An arginine projects from a helix of the target, a bacterial four helix bundle protein, beside a patch of leucines and aromatic rings and a short loop. A nanobody directed at this site was edited step by step, and each new design was compared with the best one so far, called the template. All structures and binding effects described here were computed, and none was measured in an experiment.

Target sequence: MKNFIHKKLVSERWFKLRFCEQMANIGAEIGRAINWRKRKNYEYSAKAVERALELLYLTIEDSKNRKHLKELTRLRELLIDYFYFDNVYGSSDEFWEKYFFAFNYAARNN

Starting nanobody: DVQLQASGGGSVQAGGSLRLSCVASQNDFDFGLAGWYRQVPGSQRERVALILYGVTEYAGSVEGRFTISRDNAKNSIYLQMNNLKPEDSAVYYCRALDDGDYWGQGTQVTVSS

Folding the sequences together gives this model.
């Protein structure tokens, strides 16, 4: 019960963010996951990935993001491929840093 | 039902260039997540290039020589291949993810010494 109530409060705050801010926060978690993995702390890396995917789920559920739905679902698939499967799409740490950089820039400079 | 049609392969001397094209059969097809892959018989299929909404990634062996691009007005993606080497010889496949995972039929690239 407390996890459900906490989840509801988190989603309400999340939906108040602009799309670029939501994406920048997802990118921060992906950046943490990459850094923890480089430090060979696979537990903390996995937790950061889980948080990123939870935020991405909320971002997909946010009605203001309807026009971004194809991008968001493709993003989810590519992240899952990279972090949990065999990376058959062929992304990399550098690819993800480049992808999220634009949202980071937009969220901080606008 | 979307079909991807790959073309532009052929035979070329080392140091030459080729431009591969991949055209979707649907006008509203979005190549937002797409790539080029290649396969030599007896080997696993290798990612050559990947694009996600303007961000690109390349295999190390082709970086600086190959360029993926997207033209939504023509329902197409391209692979510009410069300074080709014999080890680039392979069947090249385009791939795109939209409602499903779509593959082109492949186009042969042969680079001779």
């Amino acid at each position: 019960m407390k996890n459900f109530i906490h989840k509801k409060l988190v989603s309400e705050r999340w939906f108040k963010l602009r799309f670029c801010e939501q994406m920048a926060n997802i990118g921060a978690e992906i950046g943490r996951a990459i850094n923890w993995r480089k430090r060979k702390n696979y537990e903390y890396s996995a937790k950061a990935v889980e948080r990123a995917l939870e935020l991405l789920y909320l971002t997909i559920e946010d009605s203001k993001n309807r026009k971004h739905l194809k991008e968001l679902t493709r993003l989810r698939e590519l992240l899952i491929d990279y972090f949990y499967f065999d990376n058959v799409y062929g992304s990399s740490d550098e690819f993800w840093e480049k992808y999220f950089f634009a949202f980071n820039y937009a969220a901080r400079n606008n | 039902d979307v079909q991807l049609q790959a073309s532009g392969g052929g035979s070329v001397q080392a140091g030459g260039s080729l431009r591969l094209s991949c055209v979707a059969s649907q006008n509203d097809f979005d190549f937002g997540l797409a790539g080029w892959y290649r396969q030599v018989p007896g080997s696993q299929r290798e990612r050559v290039a990947l694009i996600l909404y303007g961000v690109t990634e390349y295999a190390g062996s082709v970086e600086g020589r190959f360029t993926i691009s997207r033209d939504n007005a023509k329902n197409s993606i391209y692979l510009q291949m410069n300074n080709l080497k014999p080890e680039d010889s392979a069947v090249y496949y385009c791939r795109a993810l939209d409602d499903g995972d779509y593959w082109g039929q492949g186009t042969q690239v042969t680079v001779s010494s």

Residues are numbered sequentially along each chain, not by an antibody scheme. In the starting model, that arginine, the target's Arg74, was surrounded by the binder's Asp30 and Leu33 from CDR1, Tyr53 from CDR2, and Leu97 and Asp98 from CDR3. Other CDR2 residues covered the target's Phe95, Trp96 and Tyr99, while framework residues Tyr37 and Arg47 hydrogen-bonded to the backbone of the target's loop.

The first design carried L97S in CDR3. Leu97 had rested against the target's Glu77 and made a backbone hydrogen bond to Arg74. The edit was predicted to weaken binding. The complex could not be modelled with confidence, so it is only a guess that serine was too short to reach the target.

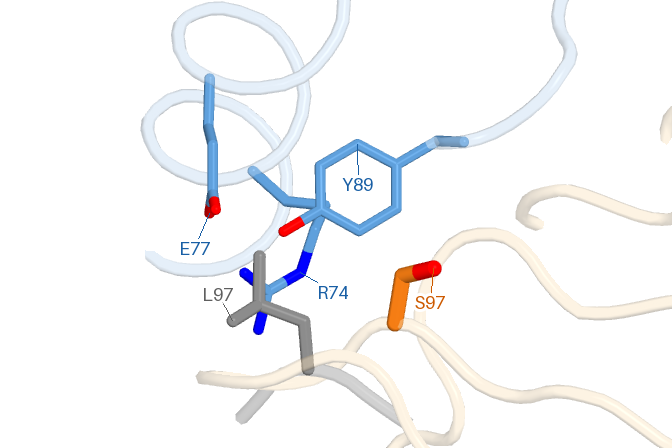
The L97S edit near the target's Arg74, Glu77 and Tyr89, with the old side chain in gray, the new one in orange and target residues in blue. The close-ups each come from a single predicted structure, whose polar contacts are dashed; the description keeps to bonds found in a majority of the models.

D30E lengthened an acidic side chain in CDR1, where Asp30 held the target's Arg74 through a salt bridge and a backbone hydrogen bond. This design was inferior by the score, and no reliable pose emerged. Since glutamate keeps the charge, its extra methylene may have put the carboxylate in the wrong place.

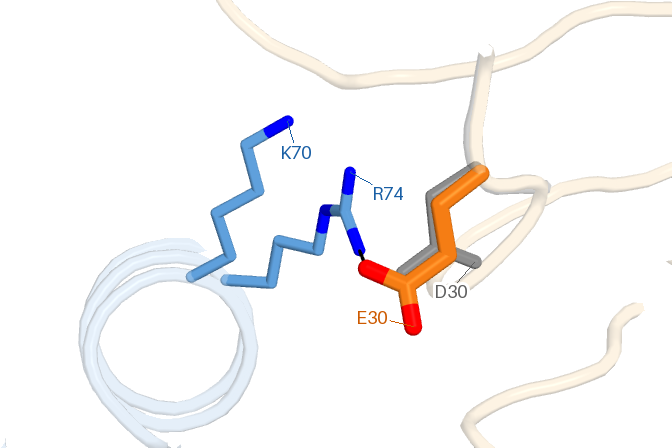
D30E beside the target's Lys70 and Arg74.

D30N replaced the same aspartate, the salt-bridge partner of the target's Arg74, with a neutral amide of similar size. The result was a predicted loss, again without a trustworthy pose. Asparagine can hydrogen-bond but cannot form an ion pair, which suggests that charge mattered here as well as length.

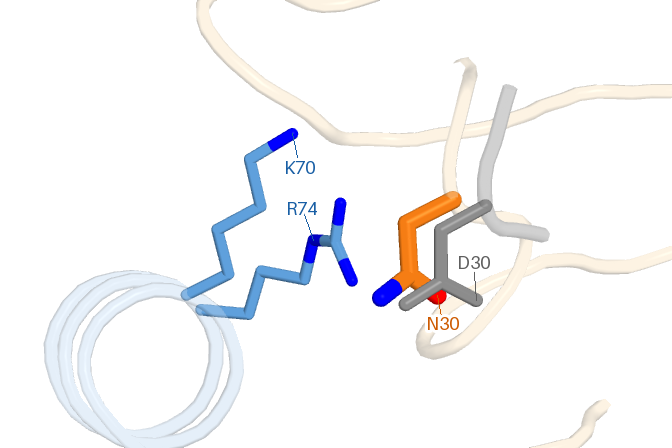
D30N with the target's Lys70 and Arg74.

In CDR2, T56I altered a threonine whose contact was a backbone hydrogen bond to the target's Lys98. The edit was predicted to strengthen binding and entered the template. Ile56 kept that bond, and the binder's Tyr53 gained a hydrogen bond to the backbone of the target's Glu71. The new side chain made no contact of its own, so the benefit was probably indirect, perhaps through isoleucine's preference for an extended backbone.

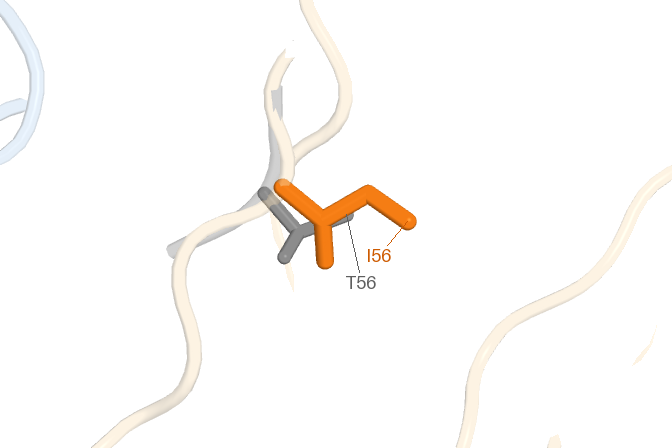
T56I, with no target residue near enough to be drawn.

Next door, V55T exchanged a methyl group for a hydroxyl on a valine nestled among the target's Phe95, Lys98 and Tyr99. The predicted gain was large, and this design became the template. Thr55 touched the same residues, so the contacts did not explain the difference. Threonine preserves valine's branched shape, and its polarity may have suited a spot bordered by a lysine and a tyrosine.

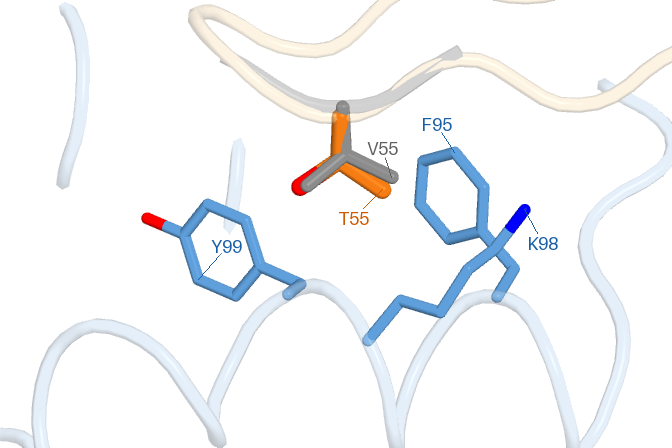
V55T among the target's Phe95, Lys98 and Tyr99.

E57N removed a charge from CDR2. Glu57 had hydrogen-bonded to the target's Ser92 and lain against Phe95, though it also sat near the like-charged Glu94. The design was inferior by the score. Asn57 stayed on Phe95 and escaped the repulsion but lost the bond to Ser92, which was apparently worth more than the electrostatic relief.

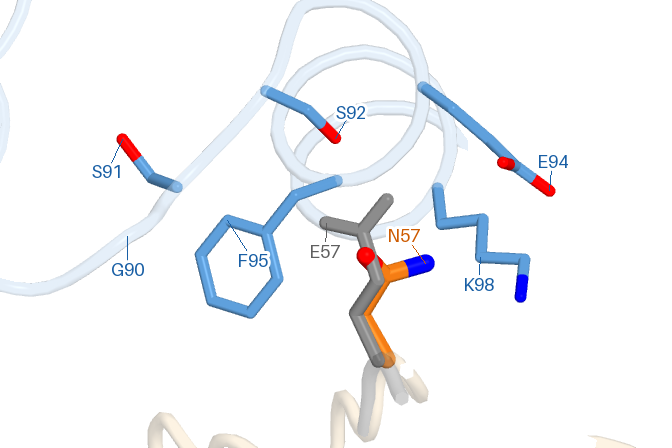
E57N near the target's Ser92, Glu94 and Phe95.

Y53K put a flexible cation in place of Tyr53, which leaned on the target's Glu71 and Arg74 and hydrogen-bonded to both, in Glu71's case through the backbone. Binding was predicted to weaken greatly. With no dependable pose, the cause was uncertain, but lysine lacks the flat ring and might have been repelled by Arg74.

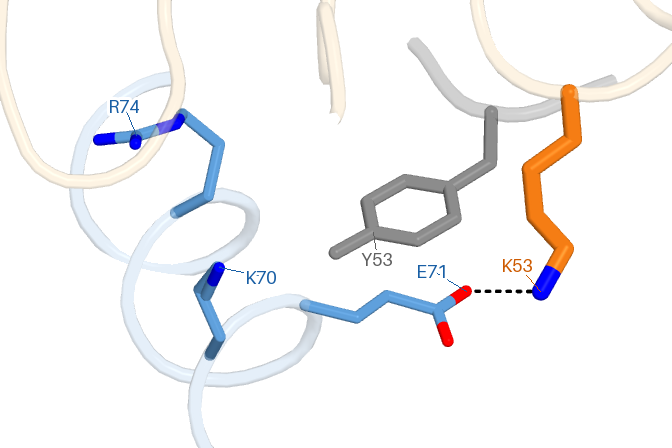
Y53K facing the target's Lys70, Glu71 and Arg74.

D30Q changed both the length and the charge of Asp30, which in this template lay against the target's Arg74 while keeping its salt bridge and backbone hydrogen bond. A large predicted loss followed. Gln30 found no lasting contact with the target, although the binder's Leu33 picked up one with Tyr89. Together with the glutamate and asparagine designs, this implied a need for a short, negatively charged side chain.

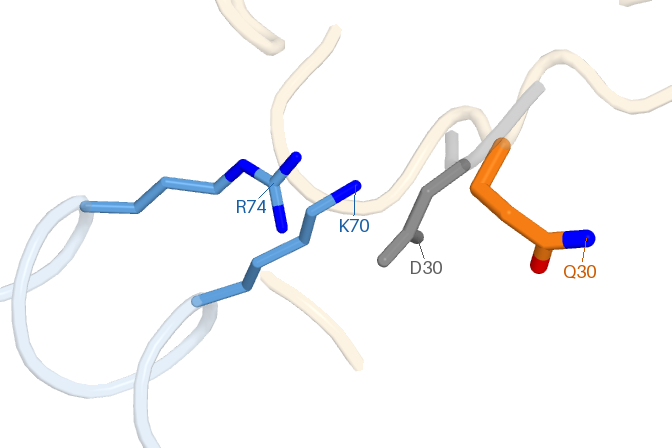
D30Q alongside the target's Lys70 and Arg74.

D101I placed a hydrophobic residue in CDR3, where Asp101 only grazed the target's Tyr89. The edit was predicted to weaken binding. Ile101 merely brushed Val88 and Tyr89. Elsewhere, the binder's Leu52 reached the target's Leu75, but its Asp98 lost a salt bridge to Lys70. A residue at the rim may thus matter by positioning the rest of its loop.

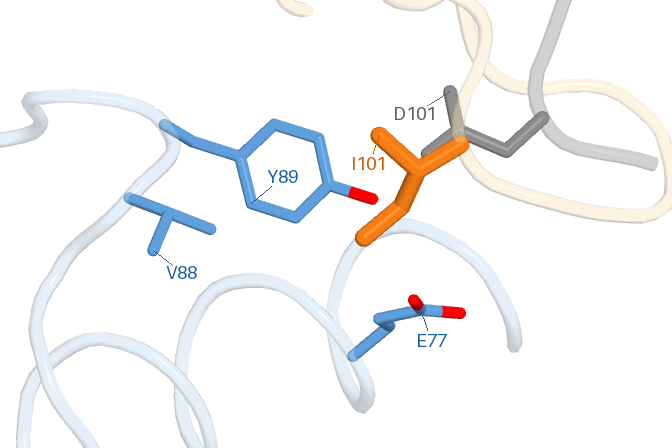
D101I near the target's Glu77, Val88 and Tyr89.

Y53R substituted arginine for the tyrosine that spanned the target's Glu71 and Arg74. This design was far inferior by the score. Arg53 formed a salt bridge with Glu71 and touched Tyr99 and Phe103, yet it no longer engaged Arg74. The binder's Asp30 also lost its backbone bond and packing there, and Leu33 slipped off the same arginine. The new ion pair seemed poor compensation for disturbing that network.

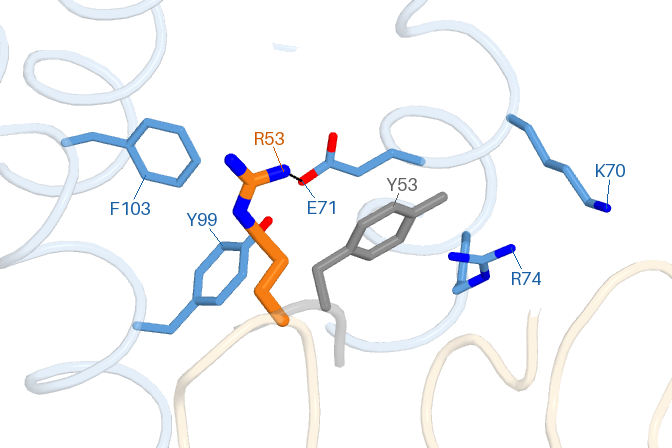
Y53R with the target's Glu71, Arg74, Tyr99 and Phe103.

Y53D brought the opposite charge to that position, again removing the ring and hydroxyl that met the target's Glu71 and Arg74. The outcome was a predicted loss. Asp53 paired with Arg74 but sat close to the negative Glu71, and the binder's Asp30 and Leu97 both lost their backbone bonds to the arginine. Between target residues of opposite sign, either charge probably meets a repelling neighbour.

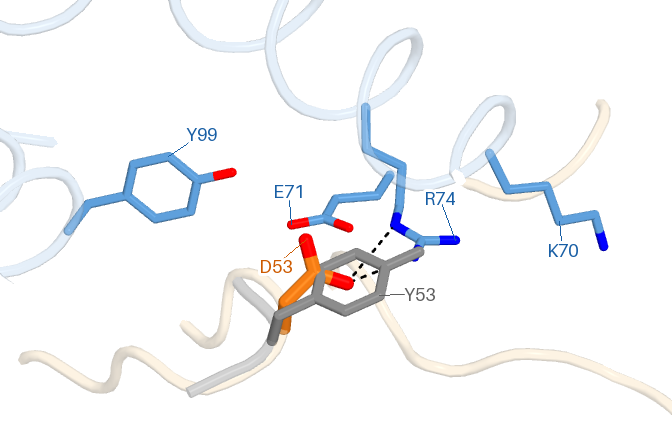
Y53D near the target's Lys70, Glu71, Arg74 and Tyr99.

T55I introduced a larger, nonpolar side chain where Thr55 fitted against the target's Phe95, Lys98 and Tyr99. It was predicted to weaken binding sharply, and the binder could not be placed with confidence. Valine had also done worse than threonine, so losing the hydroxyl may have been costly, with the added bulk a possible further burden.

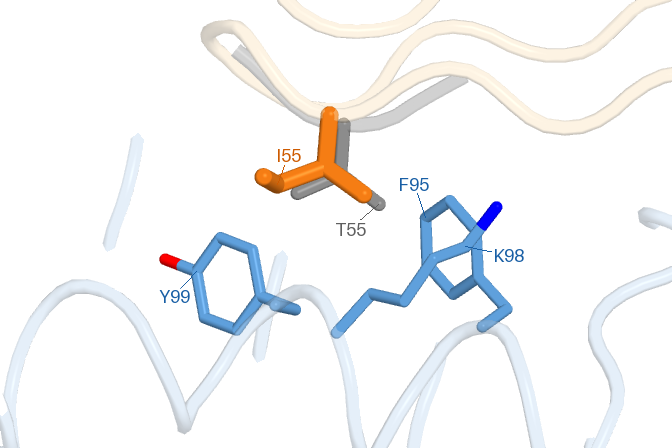
T55I beside the target's Phe95, Lys98 and Tyr99.

L97N put an amide in CDR3, where Leu97 by now retained only its backbone hydrogen bond to the target's Arg74. The design was superior by the score and became the template, with T56I and V55T still in place. Asn97 kept the backbone bond and added hydrogen bonds to Glu77 and Tyr89, while the binder's Leu33 and Leu50 both settled against Tyr89. Asparagine is close to leucine in size and likely reached polar partners that the shorter serine could not.

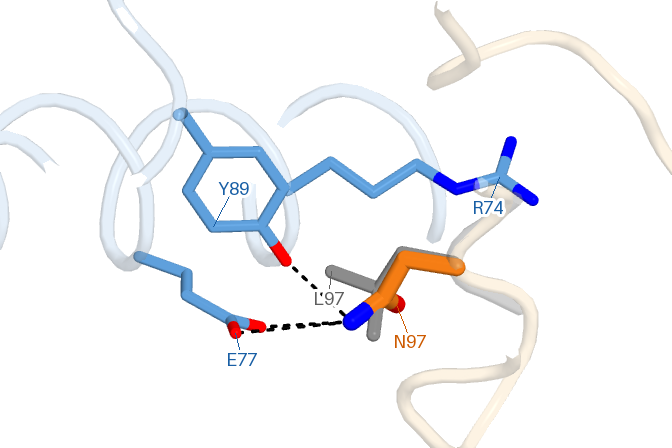
L97N with the target's Arg74, Glu77 and Tyr89.

Y53S kept a hydroxyl but removed the ring of Tyr53, which lay on the target's Glu71 and hydrogen-bonded to that residue's backbone and to Arg74. The predicted loss was large. Ser53 made only glancing contact with Glu71 and Tyr99. The ring apparently supplied both a packing surface and the reach to deliver the hydroxyl to its partners.

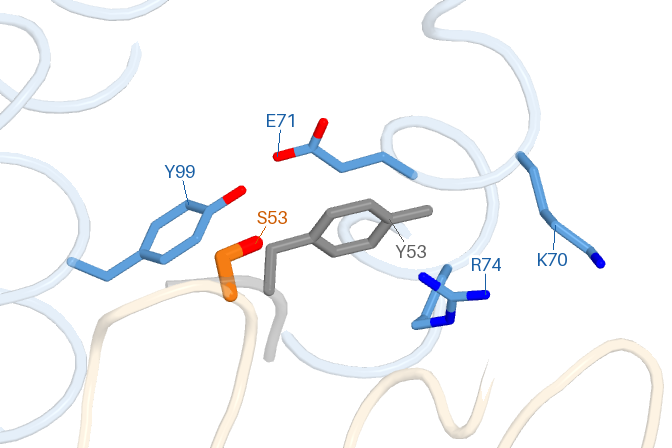
Y53S facing the target's Lys70, Glu71, Arg74 and Tyr99.

T55G deleted the side chain that sat among the target's Phe95, Lys98 and Tyr99. The design was far inferior by the score and yielded no convincing pose. Glycine would be expected to leave a gap and loosen CDR2. Across the residues tried here, a small branched side chain with a polar group seemed the best fit.

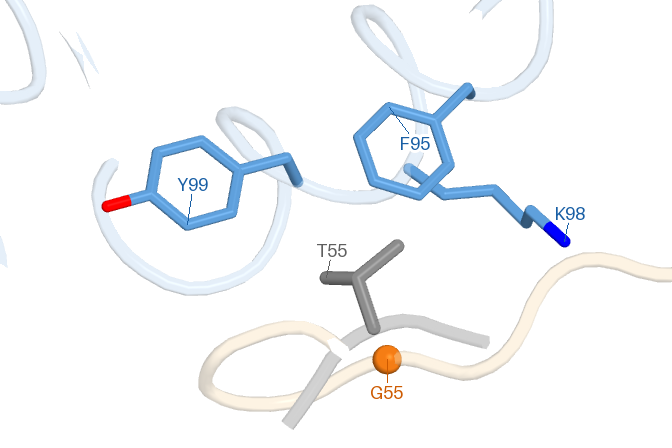
T55G laid onto the earlier design's pose, with the target's Phe95, Lys98 and Tyr99.

N97W set a bulky ring in place of Asn97, which hydrogen-bonded to the target's Glu77 and Tyr89 and, through its backbone, to Arg74. Binding was predicted to weaken. Trp97 preserved the backbone bond and pressed against Arg74 and Glu77, but the other hydrogen bonds disappeared. As with leucine, nonpolar bulk appeared less useful here than well-placed polar groups.

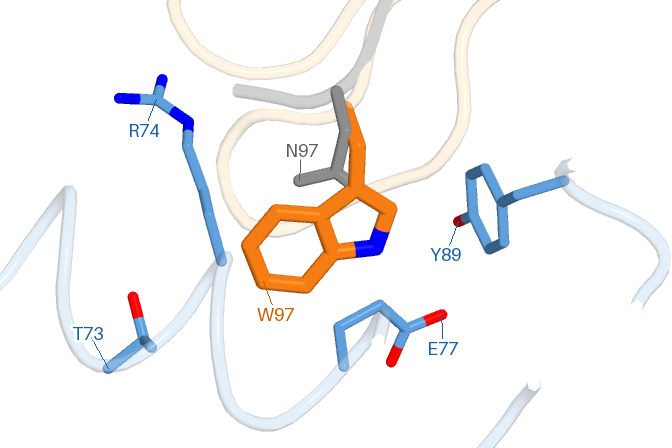
N97W near the target's Thr73, Arg74, Glu77 and Tyr89.

L33D added an acid to CDR1, where Leu33 touched the target's Arg74, Leu78 and Tyr89. This gave a predicted loss. Asp33 touched only Arg74 and formed no salt bridge. Nearby contacts shifted: the binder's Leu50 moved from Tyr89 to Leu78, Leu52 left Leu78, Asp101 engaged Tyr89, and Asp30 lost its backbone bond to Arg74. A carboxylate was probably costly to bury in this largely hydrophobic spot, even beside an arginine.

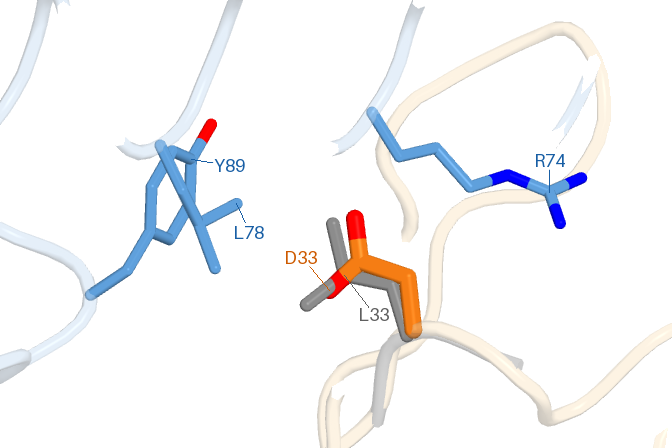
L33D among the target's Arg74, Leu78 and Tyr89.

R95E reversed a charge in CDR3, where the binder's Arg95 lay along the target's Tyr89 and hydrogen-bonded to the backbone of Val88. The edit was predicted to weaken binding greatly. No reliable pose was available to show why, but glutamate is shorter and cannot donate a hydrogen bond to a backbone carbonyl.

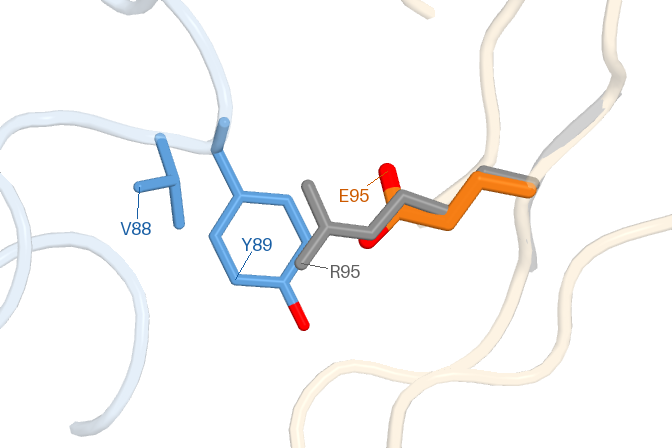
R95E laid onto the earlier design's pose, with the target's Val88 and Tyr89.

The best design overall was V55T+T56I+L97N, which was far superior to the starting nanobody by the score and had a confidently predicted interface.

Final sequence: DVQLQASGGGSVQAGGSLRLSCVASQNDFDFGLAGWYRQVPGSQRERVALILYGTIEYAGSVEGRFTISRDNAKNSIYLQMNNLKPEDSAVYYCRANDDGDYWGQGTQVTVSS

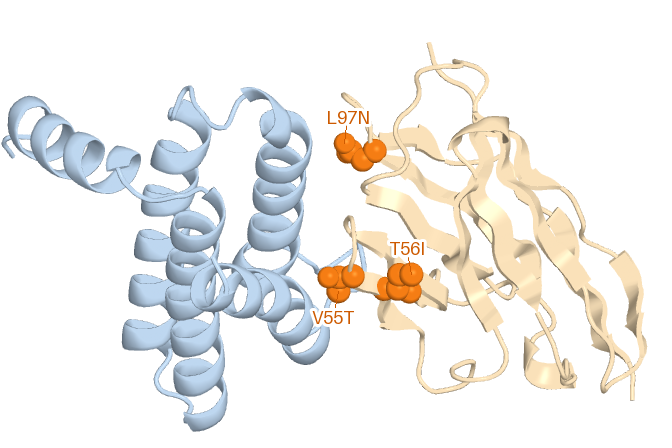
The whole final complex, with the target in pale blue, the binder in pale orange and the side chains that differ from the start as orange spheres.

Against this target, the predictions favored a binder that enclosed Arg74 with precisely fitted partners. These were a short acid at binder position 30, a hydrophobic leucine at 33 and a neutral tyrosine at 53, joined by Asp98, which was never edited and paired with both Lys70 and Arg74. At 97 they favored a medium-sized amide that linked the target's Glu77 and Tyr89, and at 95 an arginine that held the target's loop alongside framework residues Tyr37 and Arg47.

Over the target's aromatic patch, where the binder's unedited Leu50 and Leu52 supplied hydrophobic cover, the predictions favored threonine at 55, isoleucine at 56 and a glutamate at 57 that reached Ser92. They disfavored a charged or small residue at 53, a longer or neutral one at 30, an acid at 33 or 95, and isoleucine in place of Asp101. Nonpolar side chains or glycine at 55, and either serine or tryptophan at 97, also fared worse. New contacts did not bring a predicted gain when they came at the expense of the hydrogen bonds around the target's Arg74.